The starting design is a 72-residue helical minibinder directed against a tetratricopeptide repeat protein from Nitrososphaerota. It lays its first helix along the target's helices, with a loop and its third helix adding contacts. All structures and binding effects described here are predicted by computation, and none has been measured.

Target sequence: MTILVGLFSRTPRELQIKDNIQKFKELKKLVKEKKYTAALKLGTEYLEKNPNHHDVLFIVGGIHYMKNNHETAISYFDRSLEIGSHDLDVLFLKAYSHQKLGENKRVIQCCDKIREIDPKNKAVSELLEQLNS

Starting design: MTEELIYFMFLYREFRKANSGKYDGYYDMDDDDEDELVRSFRFFKENYPNSLQVRKYLELALKNEDFREKLQ

The two are predicted to dock like this:
Amino acid sequence: MTILVGLFSRTPRELQIKDNIQKFKELKKLVKEKKYTAALKLGTEYLEKNPNHHDVLFIVGGIHYMKNNHETAISYFDRSLEIGSHDLDVLFLKAYSHQKLGENKRVIQCCDKIREIDPKNKAVSELLEQLNS
Amino acid sequence: MTEELIYFMFLYREFRKANSGKYDGYYDMDDDDEDELVRSFRFFKENYPNSLQVRKYLELALKNEDFREKLQ
């Protein structure tokens, strides 16, 4: 009987992990259904408890990008890059966000980092050509 | 970048992690989600063939053997 008591108890960490998985699945569903206001609310609340979650930072930043909140999007992308500095998807979204803001020097900085990771990246070359047109 | 491209990126990132074996089931993508990823890929290939941003992601997805098998 004593051993069975331990089997029915959950630690605070185990409960948080289960809650995080369920909330991440709910966030994915809201994004799939294009319920972006609800997705931003859930994603922001998720990040209060899990401030360094790489993919939730990506999702929240991506929603802000879609809403043309490019300064806010960059803030989330920068936080994501602090955790995973070689995330090409985030670097590209950051570059495009800076392009939308007319910040060509920042676009070049992002492209330089992308080329360090993927030297044969064709999209970088084409983006840089658009800046010089 | 379009709303549709961001959603494709989200699905593809989840697909890649689910198939990597590194995340111990935290990223779990069911058949409906994988079908949506394939439909999204085909949508972009047909509707945005000249977009630099789209071409980048289509090329990345095609380098992934697991994804290529899902296409046919």

On the binder's first helix, Ile6, Met9 and Phe10 cover a hydrophobic surface that includes target Val31, Phe58, Ile59, Met66 and Leu93. Further along, binder Arg13 forms salt bridges with target Asp55, Asp87 and Asp89, while binder Glu14 pairs with target Lys28. Each step below mutates the working design, the best variant so far, and is judged against it. Mutated residues always belong to the binder.

The first step puts phenylalanine in place of Met1 and tryptophan in place of Phe10, with essentially no predicted change. Phe1 adds target Phe92 to the methionine's contacts, and Trp10 reaches beyond target Val31 and Ile59 to Phe58, Gly62, Ile63 and Met66. The broader coverage brings no evident advantage, and the starting design is kept.

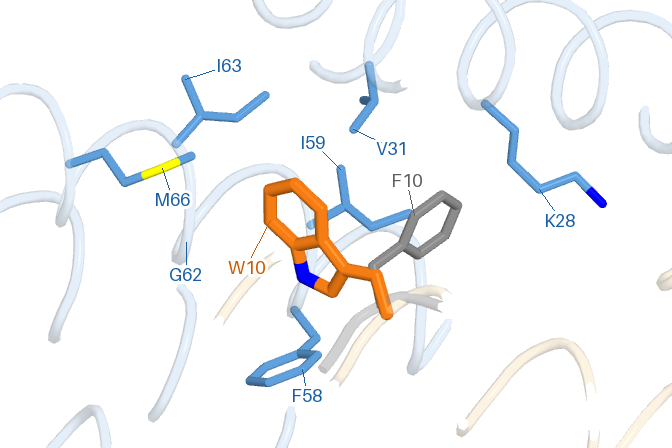
Tryptophan in place of Phe10 near target Val31, Phe58, Ile59 and Met66, with the old side chain gray, the new one orange and target residues blue. The close-ups each come from a single predicted structure, whose polar contacts are dashed; the discussion ignores those that don't recur across predictions.

Leucine in place of Met1 and glycine in place of Arg13 give a predicted loss. The variant cannot be placed on the target with confidence, so its contacts are unknown. Glycine cannot supply arginine's salt bridges and tends to destabilize helices, which may explain the result, although position 1 could also contribute.

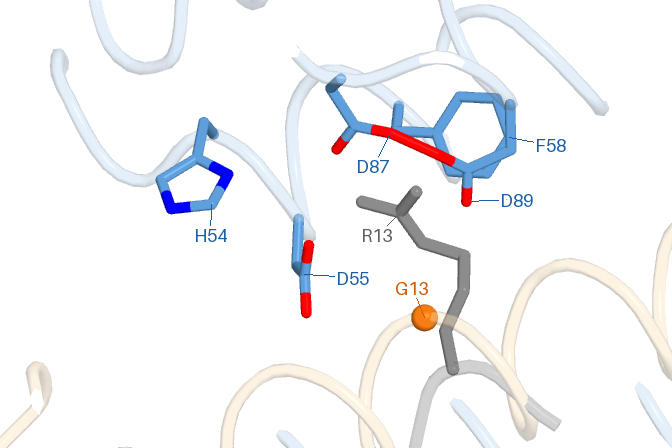
Glycine in place of Arg13, with target Asp55, Phe58, Asp87 and Asp89.

With valine in place of Ile6 and aspartate in place of Glu14, predicted binding stays about level. Val6 retains target Tyr65, Met66 and Leu93 and adds Gly62, while Asp14 keeps the salt bridge to target Lys28 without packing against it. The shorter side chains appear adequate, but neither is adopted at this step.

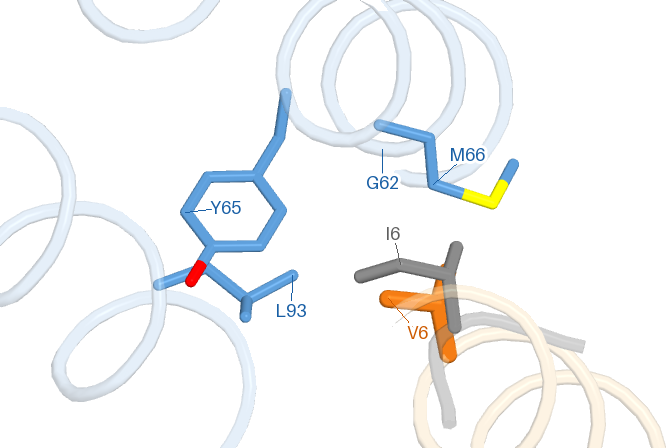
Valine in place of Ile6, beside target Gly62, Tyr65, Met66 and Leu93.

Pairing valine in place of Ile6 with tyrosine in place of Leu60 produces a large predicted gain. Leu60 makes no lasting contact, whereas Tyr60 rests against target Leu88 and Phe92. The binder shifts, and Val6 trades target Leu93 for Gly62. An aromatic ring anchoring the third helix is a plausible explanation, though the tyrosine is not tested alone. Both mutations enter the working design.

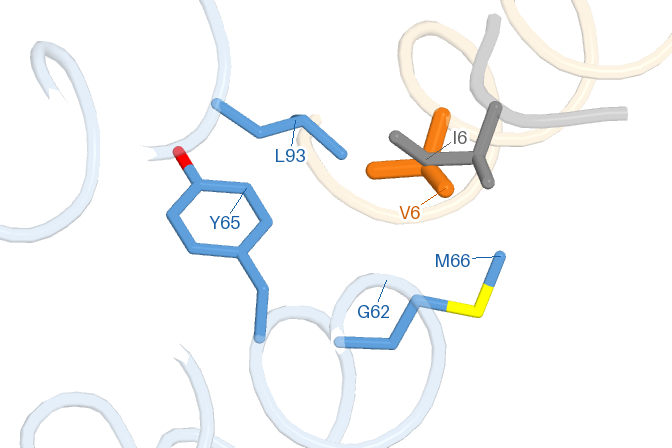
Valine in place of Ile6, shown with target Gly62, Tyr65, Met66 and Leu93.

Next come arginine in place of Leu52 and methionine in place of Tyr60, for a predicted loss. Arg52 forms salt bridges with target Glu126 and Glu129 but gives up leucine's packing against Ala123 and Leu127. Met60 holds target Phe92 and loses Leu88. The new charge pairs apparently fail to repay the lost hydrophobic contact.

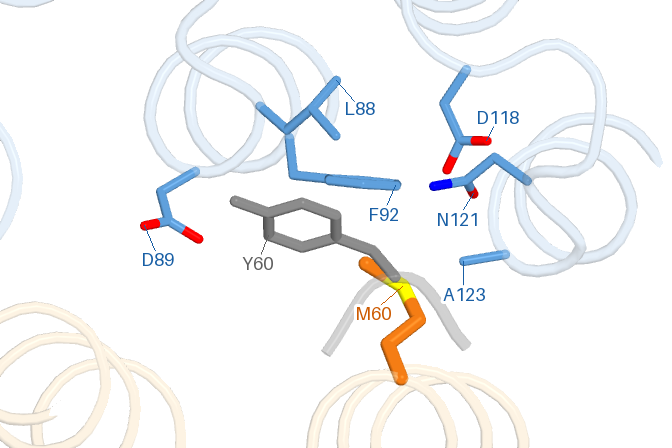
Methionine in place of Tyr60, near target Leu88, Phe92 and Asp118.

Valine in place of both Glu14 and Tyr60 leads to a predicted loss. Val14 cannot form the salt bridge and only grazes target Phe24 and Lys28, while Val60 has no stable partner where tyrosine meets target Leu88 and Phe92. The binder also shifts. Valine may be too short at either site, and the two effects cannot be separated.

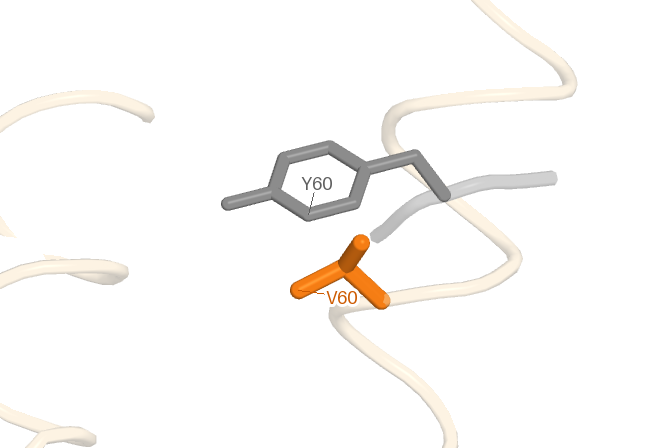
Valine in place of Tyr60, with the old binder laid onto the new pose and no target residue near enough to draw.

Methionine in place of Phe10, together with histidine in place of Lys17, brings a predicted loss. Met10 keeps target Val31 and Ile59 and adds Lys28, but leaves Phe58, Gly62 and Met66. His17 offers target Asp55 a hydrogen bond where lysine forms a salt bridge. Poorer filling of the hydrophobic surface and weaker charge pairing are both reasonable causes.

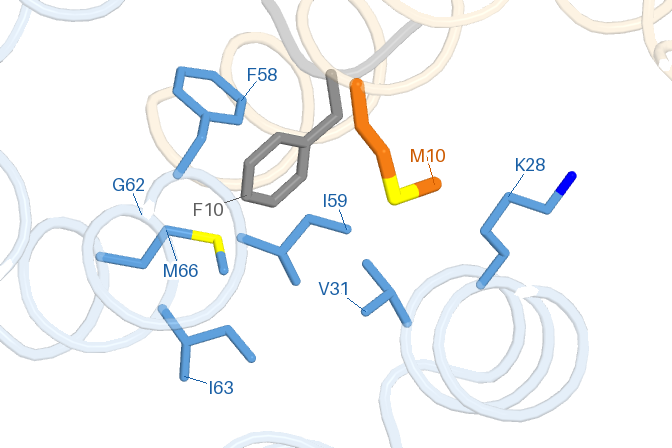
Methionine in place of Phe10, among target Lys28, Val31, Phe58, Ile59 and Met66.

The step with glycine in place of Glu3 and methionine in place of Arg13 shows a large predicted loss. Glu3 lies against target Tyr36 and Met66, whereas glycine scarcely reaches the latter. Met13 packs against target Asp55, Phe58 and Ile59 but forms none of arginine's salt bridges. Covering an acidic patch without balancing its charge is probably costly, and glycine may also loosen the helix.

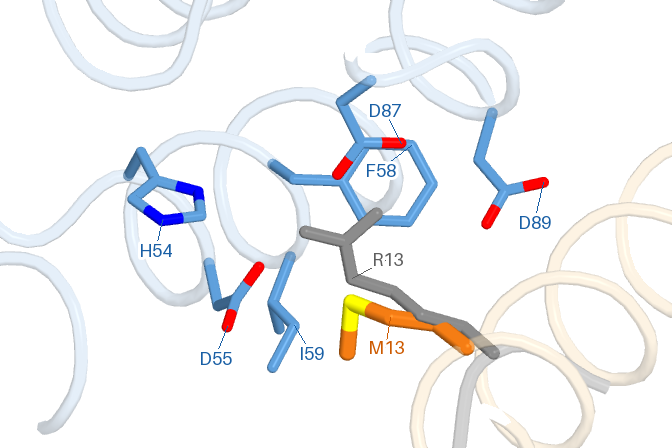
Methionine in place of Arg13, facing target Asp55, Phe58, Ile59, Asp87 and Asp89.

Phenylalanine in place of both Tyr27 and Tyr60 makes little predicted difference. Phe27 still lies against target Phe24 and Asp55, although the hydrogen bond to Asp55 goes, and Phe60 still meets target Leu88 and Phe92. The rings seem to matter more than their hydroxyl groups. The working design keeps its tyrosines.

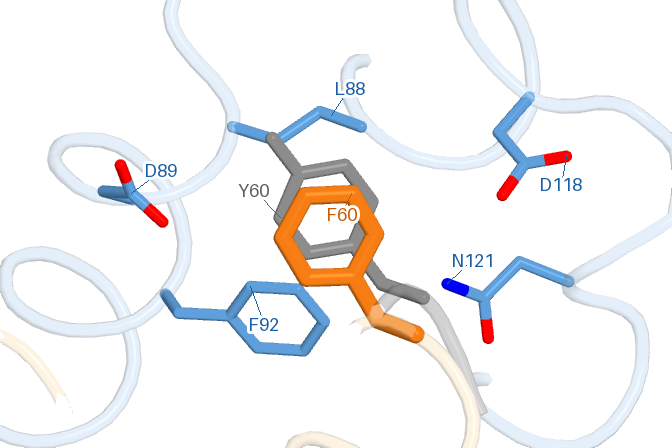
Phenylalanine in place of Tyr60, beside target Leu88, Asp89 and Phe92.

Aspartate in place of Tyr7 and isoleucine in place of Arg55 result in a predicted loss. Tyr7 packs against target Lys32 and Lys34 and hydrogen bonds to the Lys32 backbone; Asp7 instead forms a salt bridge with target Lys34 and a hydrogen bond with Tyr36. Ile55 forfeits arginine's contact with target Ala123 and its salt bridge to Glu126. The new polar contacts seem insufficient to replace what is removed.

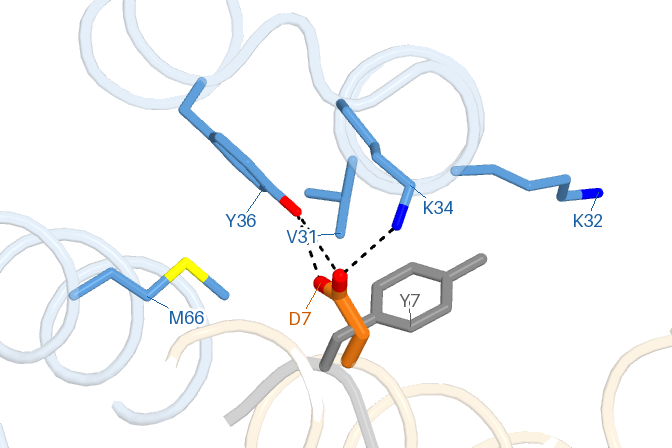
Aspartate in place of Tyr7, near target Lys32, Lys34 and Tyr36.

Leucine in place of both Phe44 and Lys56 yields a predicted gain. Like the lysine, Leu56 sits against target Phe92, Ala123 and Val124, but it adds Tyr96 and drops Leu127 and a backbone hydrogen bond to Asn121. An uncharged side chain may suit this largely nonpolar site better. Position 44 makes no persistent target contact in either form, though it could act through the binder's fold. Both leucines are carried forward.

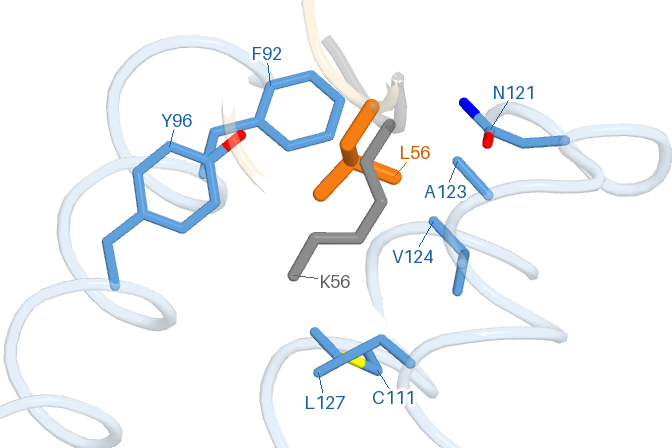
Leucine in place of Lys56, among target Phe92, Tyr96, Ala123 and Val124.

Asparagine in place of Glu3 and tryptophan in place of Leu52 leave predicted binding much as it is. Asn3 keeps target Met66 but loses Tyr36, and Trp52 keeps target Leu127 while exchanging Glu126 for Gln130. The larger ring seems mainly to relocate contact, and the working design is unchanged.

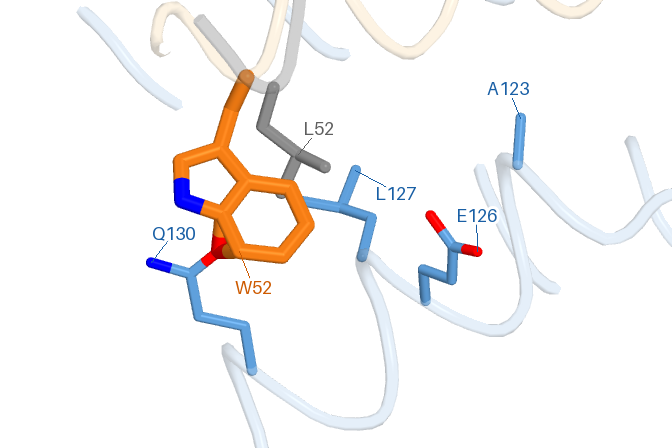
Tryptophan in place of Leu52, with target Glu126, Leu127 and Gln130.

Glutamine in place of Tyr7 with tryptophan in place of Tyr26 is about neutral in the prediction. Gln7 exchanges tyrosine's contacts with target Lys32 and Lys34 for hydrogen bonds to target Tyr36 and the Val31 backbone. Trp26 adds packing against target Asn20, Ile21, Phe24 and His53, while binder Phe10 loses target Ile63 and Met66. These changes may offset one another, and neither mutation is retained.

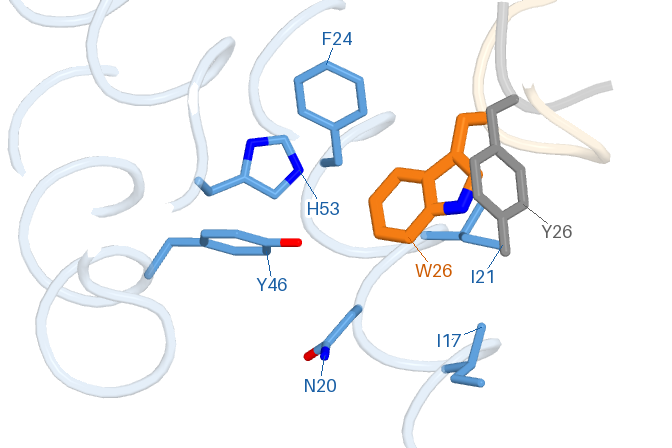
Tryptophan in place of Tyr26, beside target Asn20, Ile21, Phe24 and His53.

Methionine in place of Glu3 and phenylalanine in place of Leu56 give no clear predicted gain or loss. Met3 touches the same residues as glutamate, and Phe56 extends leucine's contacts to target Ile114 and Asn121. However, binder Gln53 and Glu59 lose hydrogen bonds to the target, perhaps the price of accommodating the ring. The working design stands.

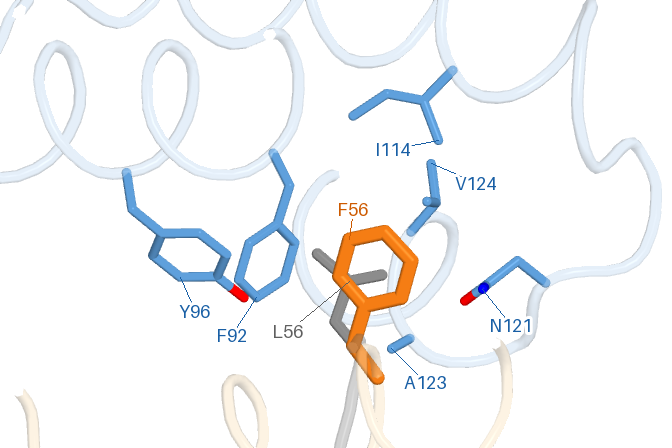
Phenylalanine in place of Leu56, among target Phe92, Tyr96, Ile114 and Asn121.

From phenylalanine in place of Tyr7 and tryptophan in place of Gln53 comes a predicted gain. Phe7 stays against target Lys32 and Lys34 without tyrosine's hydrogen bond. Gln53 interacts mostly through hydrogen bonds; Trp53 preserves one to target Gln99 and packs among Phe92, Ala95, Tyr96, Val107 and Leu127. An indole offers both a broad nonpolar face and a hydrogen bond donor, which plausibly suits this pocket, although its effect is not isolated. Both mutations join the working design.

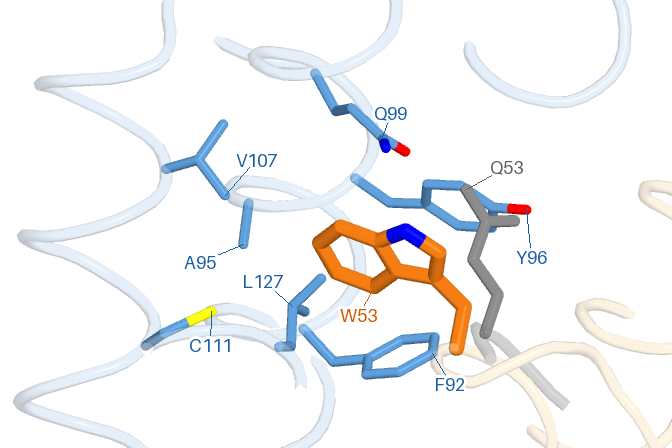
Tryptophan in place of Gln53, with target Phe92, Tyr96, Gln99, Val107 and Leu127.

Leucine in place of Glu14 and proline in place of Arg55 cause a large predicted loss. Leu14 lies against target Phe24 and Lys28 but cannot pair with the lysine's charge, and Pro55 abandons the salt bridge to target Glu126. Proline also lacks a backbone amide hydrogen, so it may disturb the third helix.

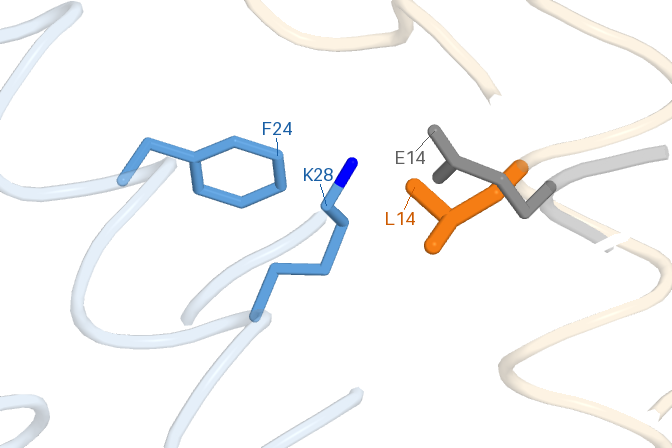
Leucine in place of Glu14, next to target Phe24 and Lys28.

With tyrosine in place of Phe10 and glutamine in place of Arg13, the predicted loss is large. No reliable placement emerges, so only the old contacts offer an explanation. Tyrosine would bring a hydroxyl into the nonpolar site around target Ile59 and Gly62, and neutral glutamine could not form salt bridges with the target's aspartates. Either or both may be responsible.

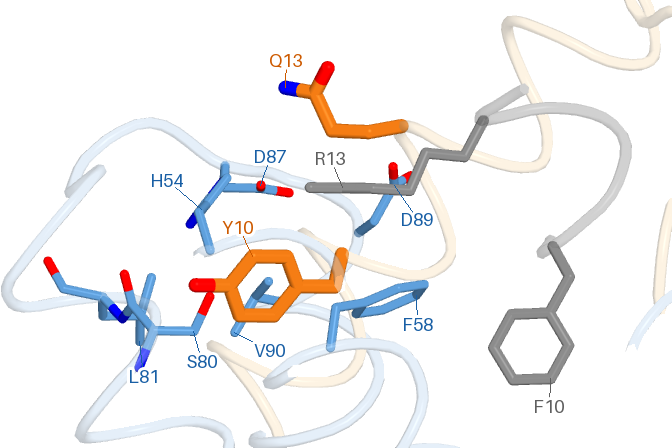
Tyrosine in place of Phe10 and glutamine in place of Arg13, laid onto the earlier design's pose near target Phe58, Asp87 and Asp89.

The best design of the series carries Val6, Phe7, Leu44, Trp53, Leu56 and Tyr60. It shows a large predicted gain over the start, and its interface is modelled with confidence.

Final design: MTEELVFFMFLYREFRKANSGKYDGYYDMDDDDEDELVRSFRFLKENYPNSLWVRLYLEYALKNEDFREKLQ

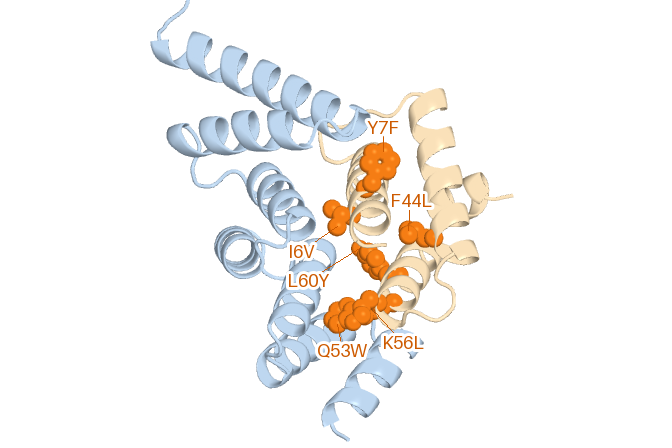
The whole final complex, with the target pale blue, the binder pale orange and the side chains that differ from the start as orange spheres.

The predictions favor a first helix that matches both the hydrophobic and the acidic parts of this target. Binder positions 6, 9 and 10 supply nonpolar side chains for the surface around target Phe58, Gly62, Met66 and Leu93, with valine or isoleucine at 6 and phenylalanine at 10, where tryptophan also appears tolerated. Binder Arg13 meets target Asp55, Asp87 and Asp89, and every variant lacking it shows a predicted loss, though each carries a second mutation. The favored designs also keep an acidic residue at binder position 14 for target Lys28, and basic residues at binder positions 17 and 55 for target Asp55 and Glu126.

On the third helix, the predictions favor hydrophobic coverage around target Leu88, Phe92 and Leu127, with the binder offering a nonpolar residue at 52, tryptophan at 53, leucine or phenylalanine at 56 and an aromatic ring at 60. They disfavor variants that remove the salt bridges at binder positions 13, 14, 17 or 55, give up the rings at 10 or 60, or put glycine or proline into the contacting helices. Extra bulk at binder positions 1, 26 and 52 brings no predicted gain in the combinations tried, suggesting that a side chain's chemical fit matters more than its size.